# Substitutions in a minibinder against a bacterial DUF961 domain-containing protein

The target was a bacterial DUF961 domain-containing protein.

Target sequence: MALKKLNQFLKFDYEEFSKDKMLQVTGISEWKDFGTKAHMGTKLETTIVKDNTLYKLKDGENVTNRYEKLTIKVRKDVNIPMNAIVVPVNATATVYGDYRNQLSITADDVRVLTPNK

Starting binder sequence: SNEDYQYGSPKYKEVMKKMKIVKKLAIEYAKKNGLDPDEAVEYHYKFQDYVINNPEKFILKLSKLSPKKLHRLMLKFIFNGGKITDEALKEVQ

All structures and binding outcomes described here were computed rather than measured.

## Round 1: Q48Y and E56D

Q48Y in helix 2 and E56D in helix 3 were together predicted to weaken binding greatly, leaving the starting design as the baseline, the best design so far. Binder Q48 had made no stable target contact, while E56 had formed a salt bridge with target K5. The shorter aspartate may have fallen out of reach, but the variant could not be placed reliably enough to tell.

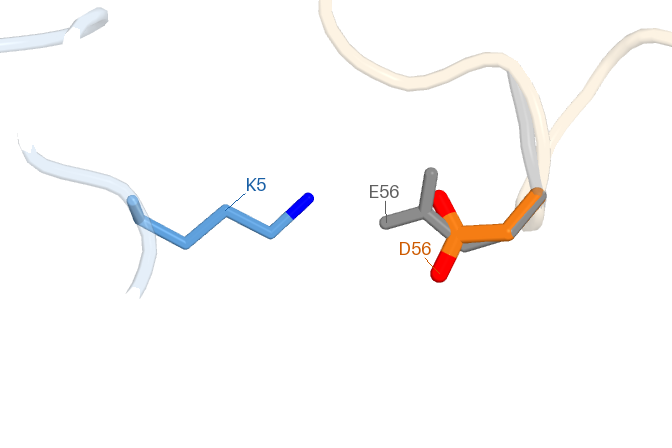
E56D overlaid on the earlier pose near target K5, with the old side chain gray, the new one orange and target residues blue. Throughout, dashed lines are the polar contacts of just the one model drawn; the text counts only contacts that most of the models share.

## Round 2: E42D and E56Y

The calculation strongly disfavored E42D in helix 2 combined with E56Y. Binder E42 had formed a salt bridge with target K73, lain against Y96 and S104, and hydrogen-bonded to S104. Shortening it may have loosened those contacts, and tyrosine at 56 could not keep the salt bridge to target K5. No dependable pose emerged to distinguish these explanations.

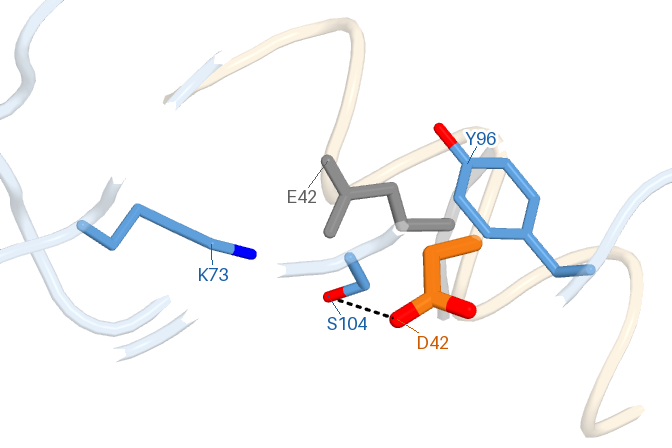
E42D with target K73, Y96 and S104.

## Round 3: Q48R

Q48R alone was expected to hurt binding. Where glutamine had lacked a steady partner, arginine formed a salt bridge with target D98 but also approached target R100. Repulsion between the arginines may have outweighed both that bridge and a new backbone hydrogen bond between binder N53 and target K5.

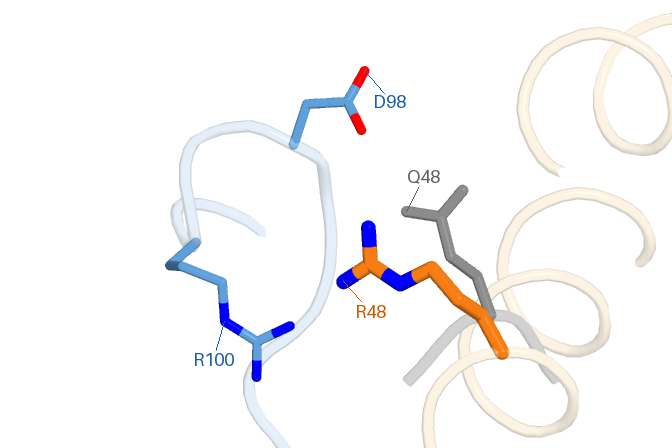
Q48R with target D98 and R100.

## Round 4: A40R and E42Q

A40R and E42Q, both in helix 2, were predicted to weaken binding sharply. Binder A40 had sat against target F34, where a long, charged arginine may not fit, and glutamine removed the charge that paired position 42 with target K73. The complex was too uncertain to confirm either effect.

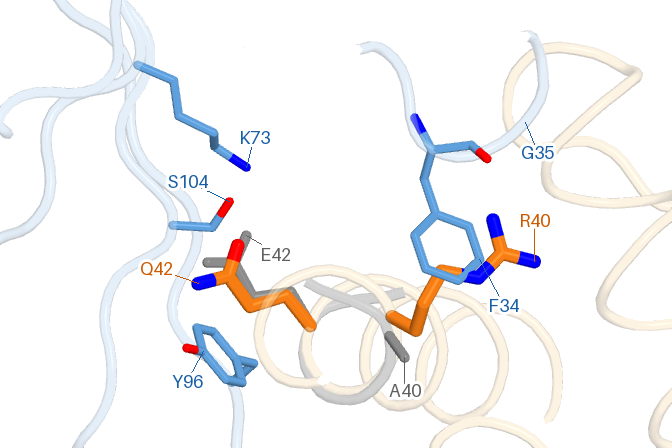
A40R and E42Q overlaid on the earlier pose, with target F34, G35, K73, Y96 and S104.

## Round 5: Y43E and F79L

Y43E in helix 2 and F79L in helix 4 were predicted to strengthen binding, and both entered the baseline. Binder E43 still rested against target F34, as the tyrosine had. L79 reached target G35 and T36, whereas F79 had made no lasting contact. The smaller side chains may have accommodated this target loop better, although binder E39 lost its hydrogen bond to target W31 and its contact with F34.

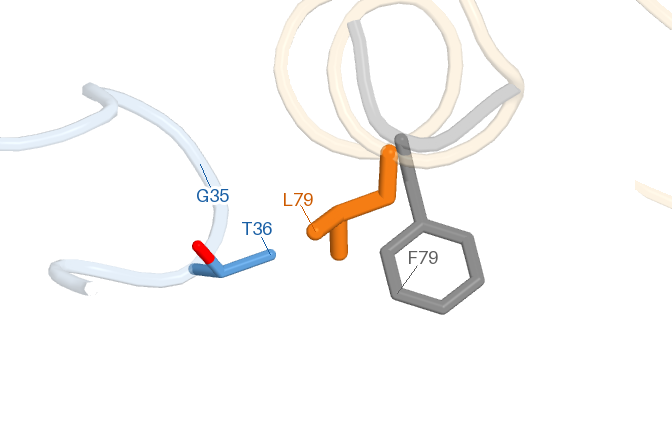
F79L with target G35 and T36.

## Round 6: A40F and D49K

The helix 2 pair A40F and D49K was expected to hurt binding severely, and gave no reliable pose. Lysine replaced the binder's salt-bridge partner for target R100 with a like charge. Phenylalanine, like arginine before it, may also have been too bulky for the space beside target F34.

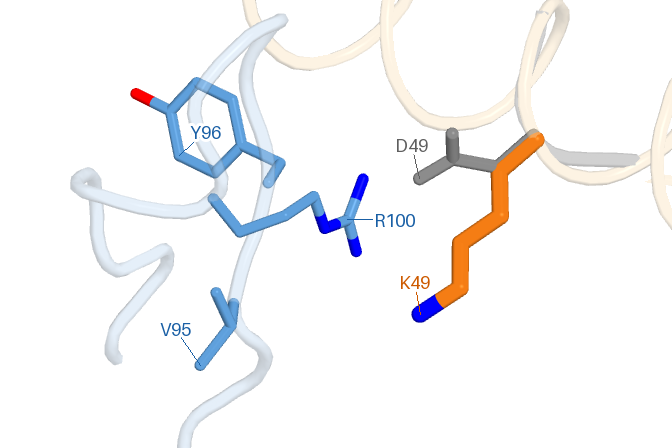
D49K overlaid on the earlier pose, with target V95, Y96 and R100.

## Round 7: D36V

D36V, in the loop before helix 2, was disfavored by the calculation. Aspartate had formed a salt bridge with target K43, whereas valine only grazed target F34. Binder Y29 also lost contact with F34. These losses apparently outweighed gains elsewhere, including a salt bridge from binder K23 to target D98.

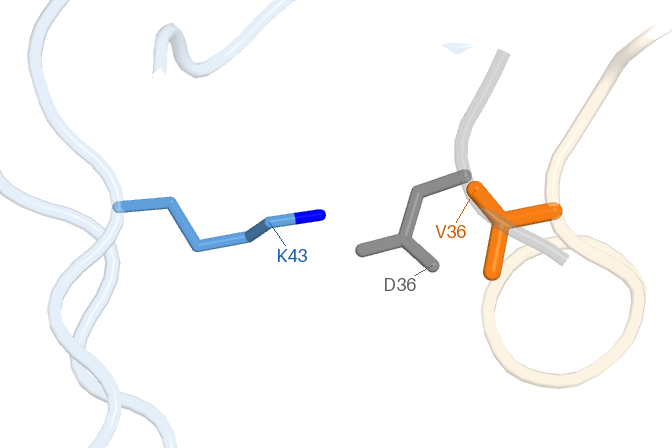
D36V with target K43.

## Round 8: N33E and E42Y

N33E in helix 1 and E42Y in helix 2 were favored by the calculation and carried forward. Binder position 33 stayed against target K37 and exchanged a hydrogen bond for a salt bridge. Y42 gave up the bridge to target K73 but lay across T94, Y96 and S104, a strand surface plausibly suited to an aromatic ring. Binder E39 gained packing against target K73 and lost its bridge to K43. Either substitution, or both, could account for the improvement.

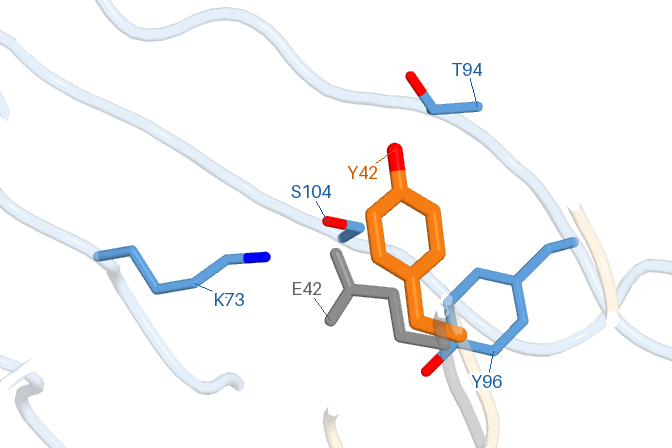
E42Y with target K73, T94, Y96 and S104.

## Round 9: E39I and I78V

E39I in helix 2 with I78V in helix 4 was predicted to weaken binding greatly. Isoleucine could not maintain the salt bridge from binder E39 to target K73, and valine shortened a side chain that had touched target F34. With no trustworthy pose, this round could not separate the effects.

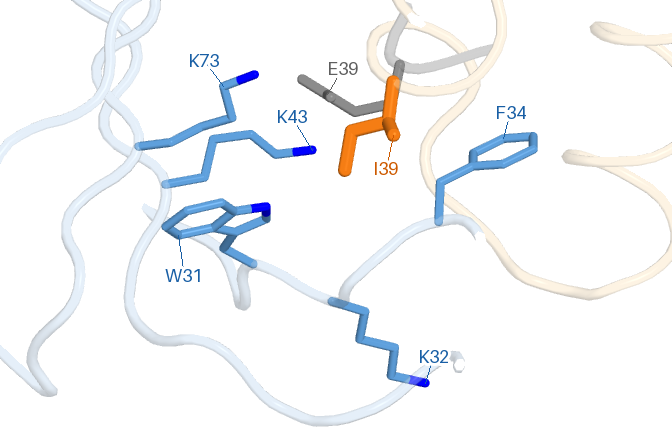
E39I overlaid on the earlier pose, with target W31, K32, F34, K43 and K73.

## Round 10: E39W and E43V

The calculation heavily disfavored E39W with E43V. Tryptophan put a bulky neutral ring in place of the acid paired with target K73, while valine, a poorer helix former, replaced a side chain lying against target F34. Either might have disturbed helix 2, but the variant's placement remained unresolved.

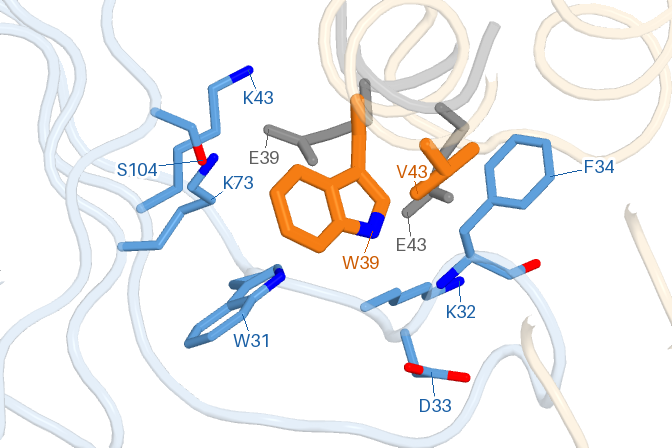
E39W and E43V with target residues including W31, F34, K43 and K73.

## Round 11: G34Q and I78V

The loop substitution G34Q, together with I78V, was predicted to leave binding about unchanged, and neither was retained. Binder G34 had only brushed target K32, and glutamine found no steady partner. V78 still met target F34, which gained contact with binder M74 and L75 while losing A30. This tolerance suggested that E39I had been the main liability in round 9.

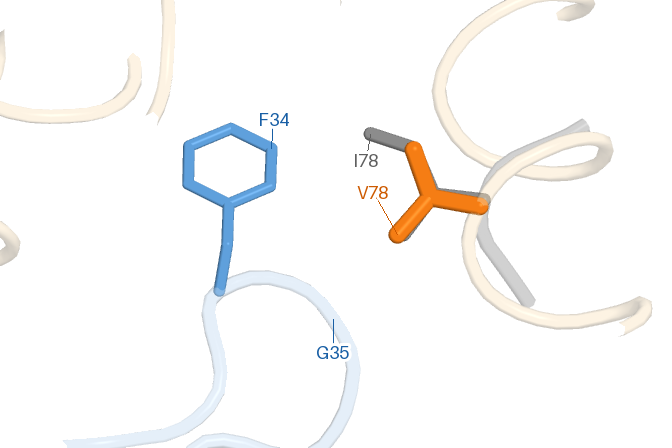
I78V with target F34 and G35.

## Round 12: D36G and D49Y

D36G and D49Y were together expected to hurt binding. They removed the binder's original salt bridges to target K43 and R100, respectively. G36 made only glancing contacts, while Y49 lay against target R100 and hydrogen-bonded to it and to the G97 backbone. Binder D38 took over the bridge to target K43 but came near the like-charged E45. These replacements seemingly fell short of the original charge pairs.

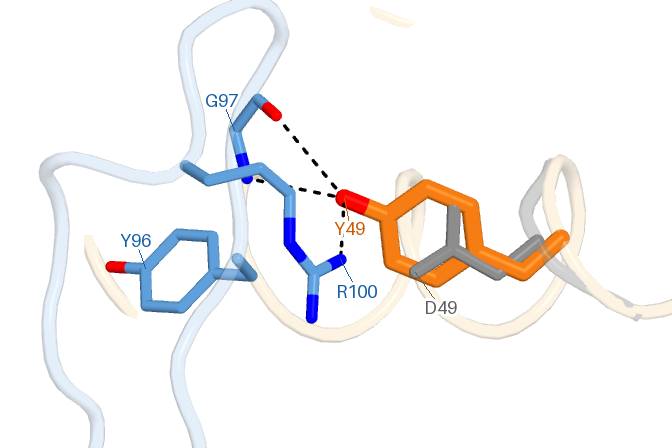
D49Y with target Y96, G97 and R100.

## Round 13: A26W and E33W

A26W and E33W in helix 1 were predicted to weaken binding substantially. Binder A26 had scarcely reached target F34, and E33 had formed a salt bridge with target K37. Crowding by the large rings and loss of that bridge were both plausible causes, although no reliable complex was obtained.

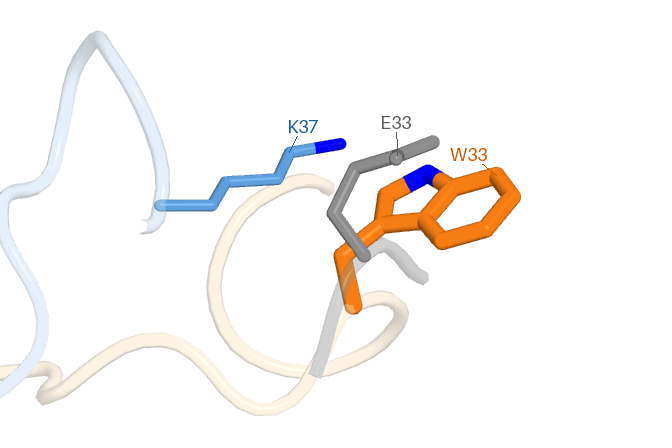
E33W overlaid on the earlier pose, with target K37.

## Round 14: E39D

E39D was expected to help binding and joined the baseline. Glutamate had packed against target K73 and formed a salt bridge with it. Aspartate bridged both K43 and K73 and also touched target F34. As the only substitution, it could be credited with the gain, probably because its shorter side chain held the charge better between the lysines.

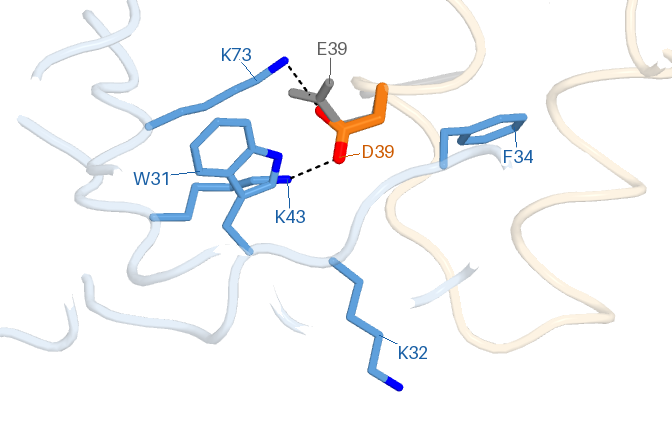
E39D with target W31, K32, F34, K43 and K73.

## Round 15: D36Q and Y45N

The calculation disfavored D36Q combined with Y45N in helix 2. Binder Q36 hydrogen-bonded to target S29 and K43, while the salt bridge to K43 passed to binder D38. Y45 had covered target Y96, G97 and D98 and hydrogen-bonded to D98, but N45 only touched Y96 and hydrogen-bonded to the G97 backbone. The lost charge and the reduced packing may both have contributed.

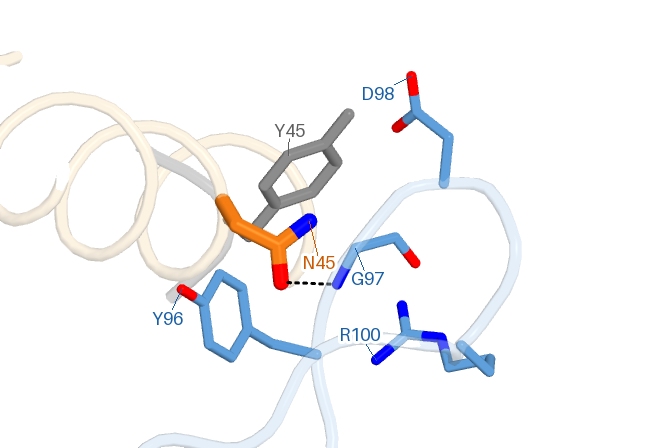
Y45N with target Y96, G97, D98 and R100.

## Round 16: D39L and Y42F

D39L with Y42F was predicted to weaken binding markedly. Binder F42 preserved the ring's contacts with target T94, Y96 and S104. L39 still touched target F34 but lost the bridges to K43 and K73, and binder A30 lost contact with F34. The contacts pointed to the missing acid, although a cost from Y42F could not be excluded.

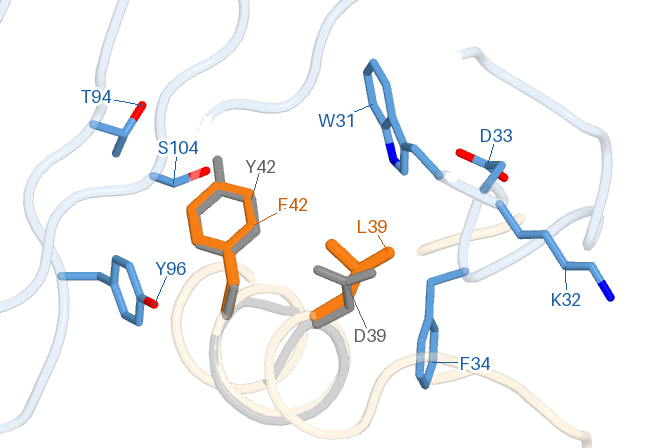
D39L and Y42F with target residues including F34, T94, Y96 and S104.

## Round 17: D39Q and V41R

D39Q and V41R, both in helix 2, were expected to hurt binding greatly. Binder Q39 remained against target F34 but offered only a hydrogen bond to K73 in place of the salt bridges. R41, like valine, made only marginal contact. Farther along the helix, binder Y45 disengaged from target D98 and binder D49 lost its bridge to R100, suggesting that the disturbance spread beyond the substituted positions.

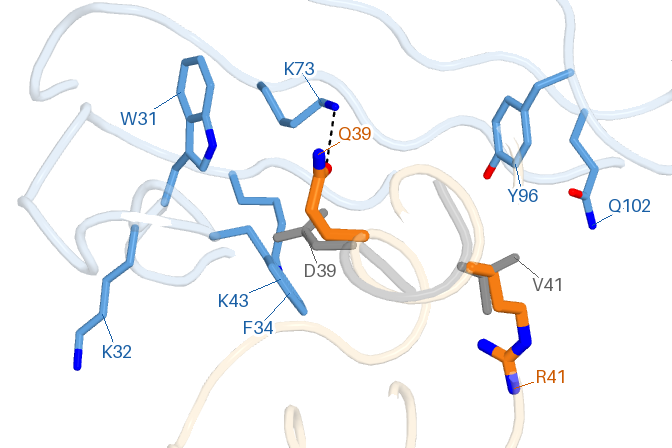
D39Q and V41R with target residues including F34, K43, K73, Y96 and Q102.

## The final design and what the predictions favor

The best design was the baseline from round 14, carrying N33E, E39D, E42Y, Y43E and F79L. It was predicted to bind far better than the start, with a confidently modelled interface.

Final binder sequence: SNEDYQYGSPKYKEVMKKMKIVKKLAIEYAKKEGLDPDDAVYEHYKFQDYVINNPEKFILKLSKLSPKKLHRLMLKFILNGGKITDEALKEVQ

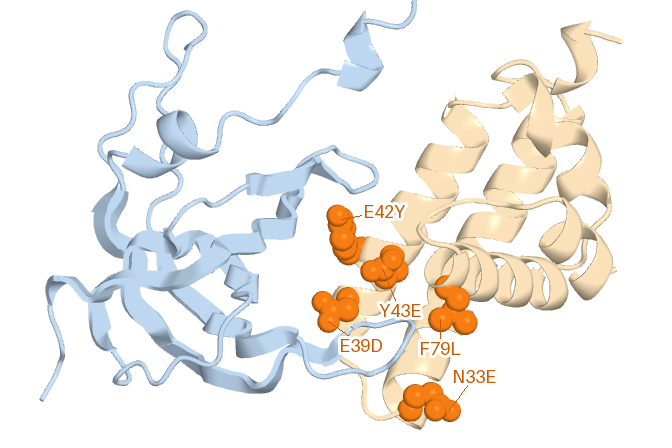
The final complex, with the target pale blue, the binder pale orange and side chains that differ from the start as orange spheres.

The predictions favored a binder that surrounds target F34, here with Y29, A30, L35, D39, A40, E43 and I78, while L79 meets the neighboring target G35. Around this center they favored acids facing the target's basic residues: E33 toward K37, D36 toward K43, D49 toward R100 and, above all, D39 between K43 and K73. Aromatic rings completed the interface, with binder Y42 on target T94, Y96 and S104, and binder Y45 along target Y96 to D98.

Single substitutions supported aspartate at binder positions 36 and 39 and argued against arginine at 48, near target R100. The remaining preferences came from paired substitutions and were less certain. On that evidence, the predictions favored avoiding bulky side chains at binder positions 26, 33 and 40, a neutral residue at 39, loss of the ring at 45, and removal or reversal of the negative charge at 49.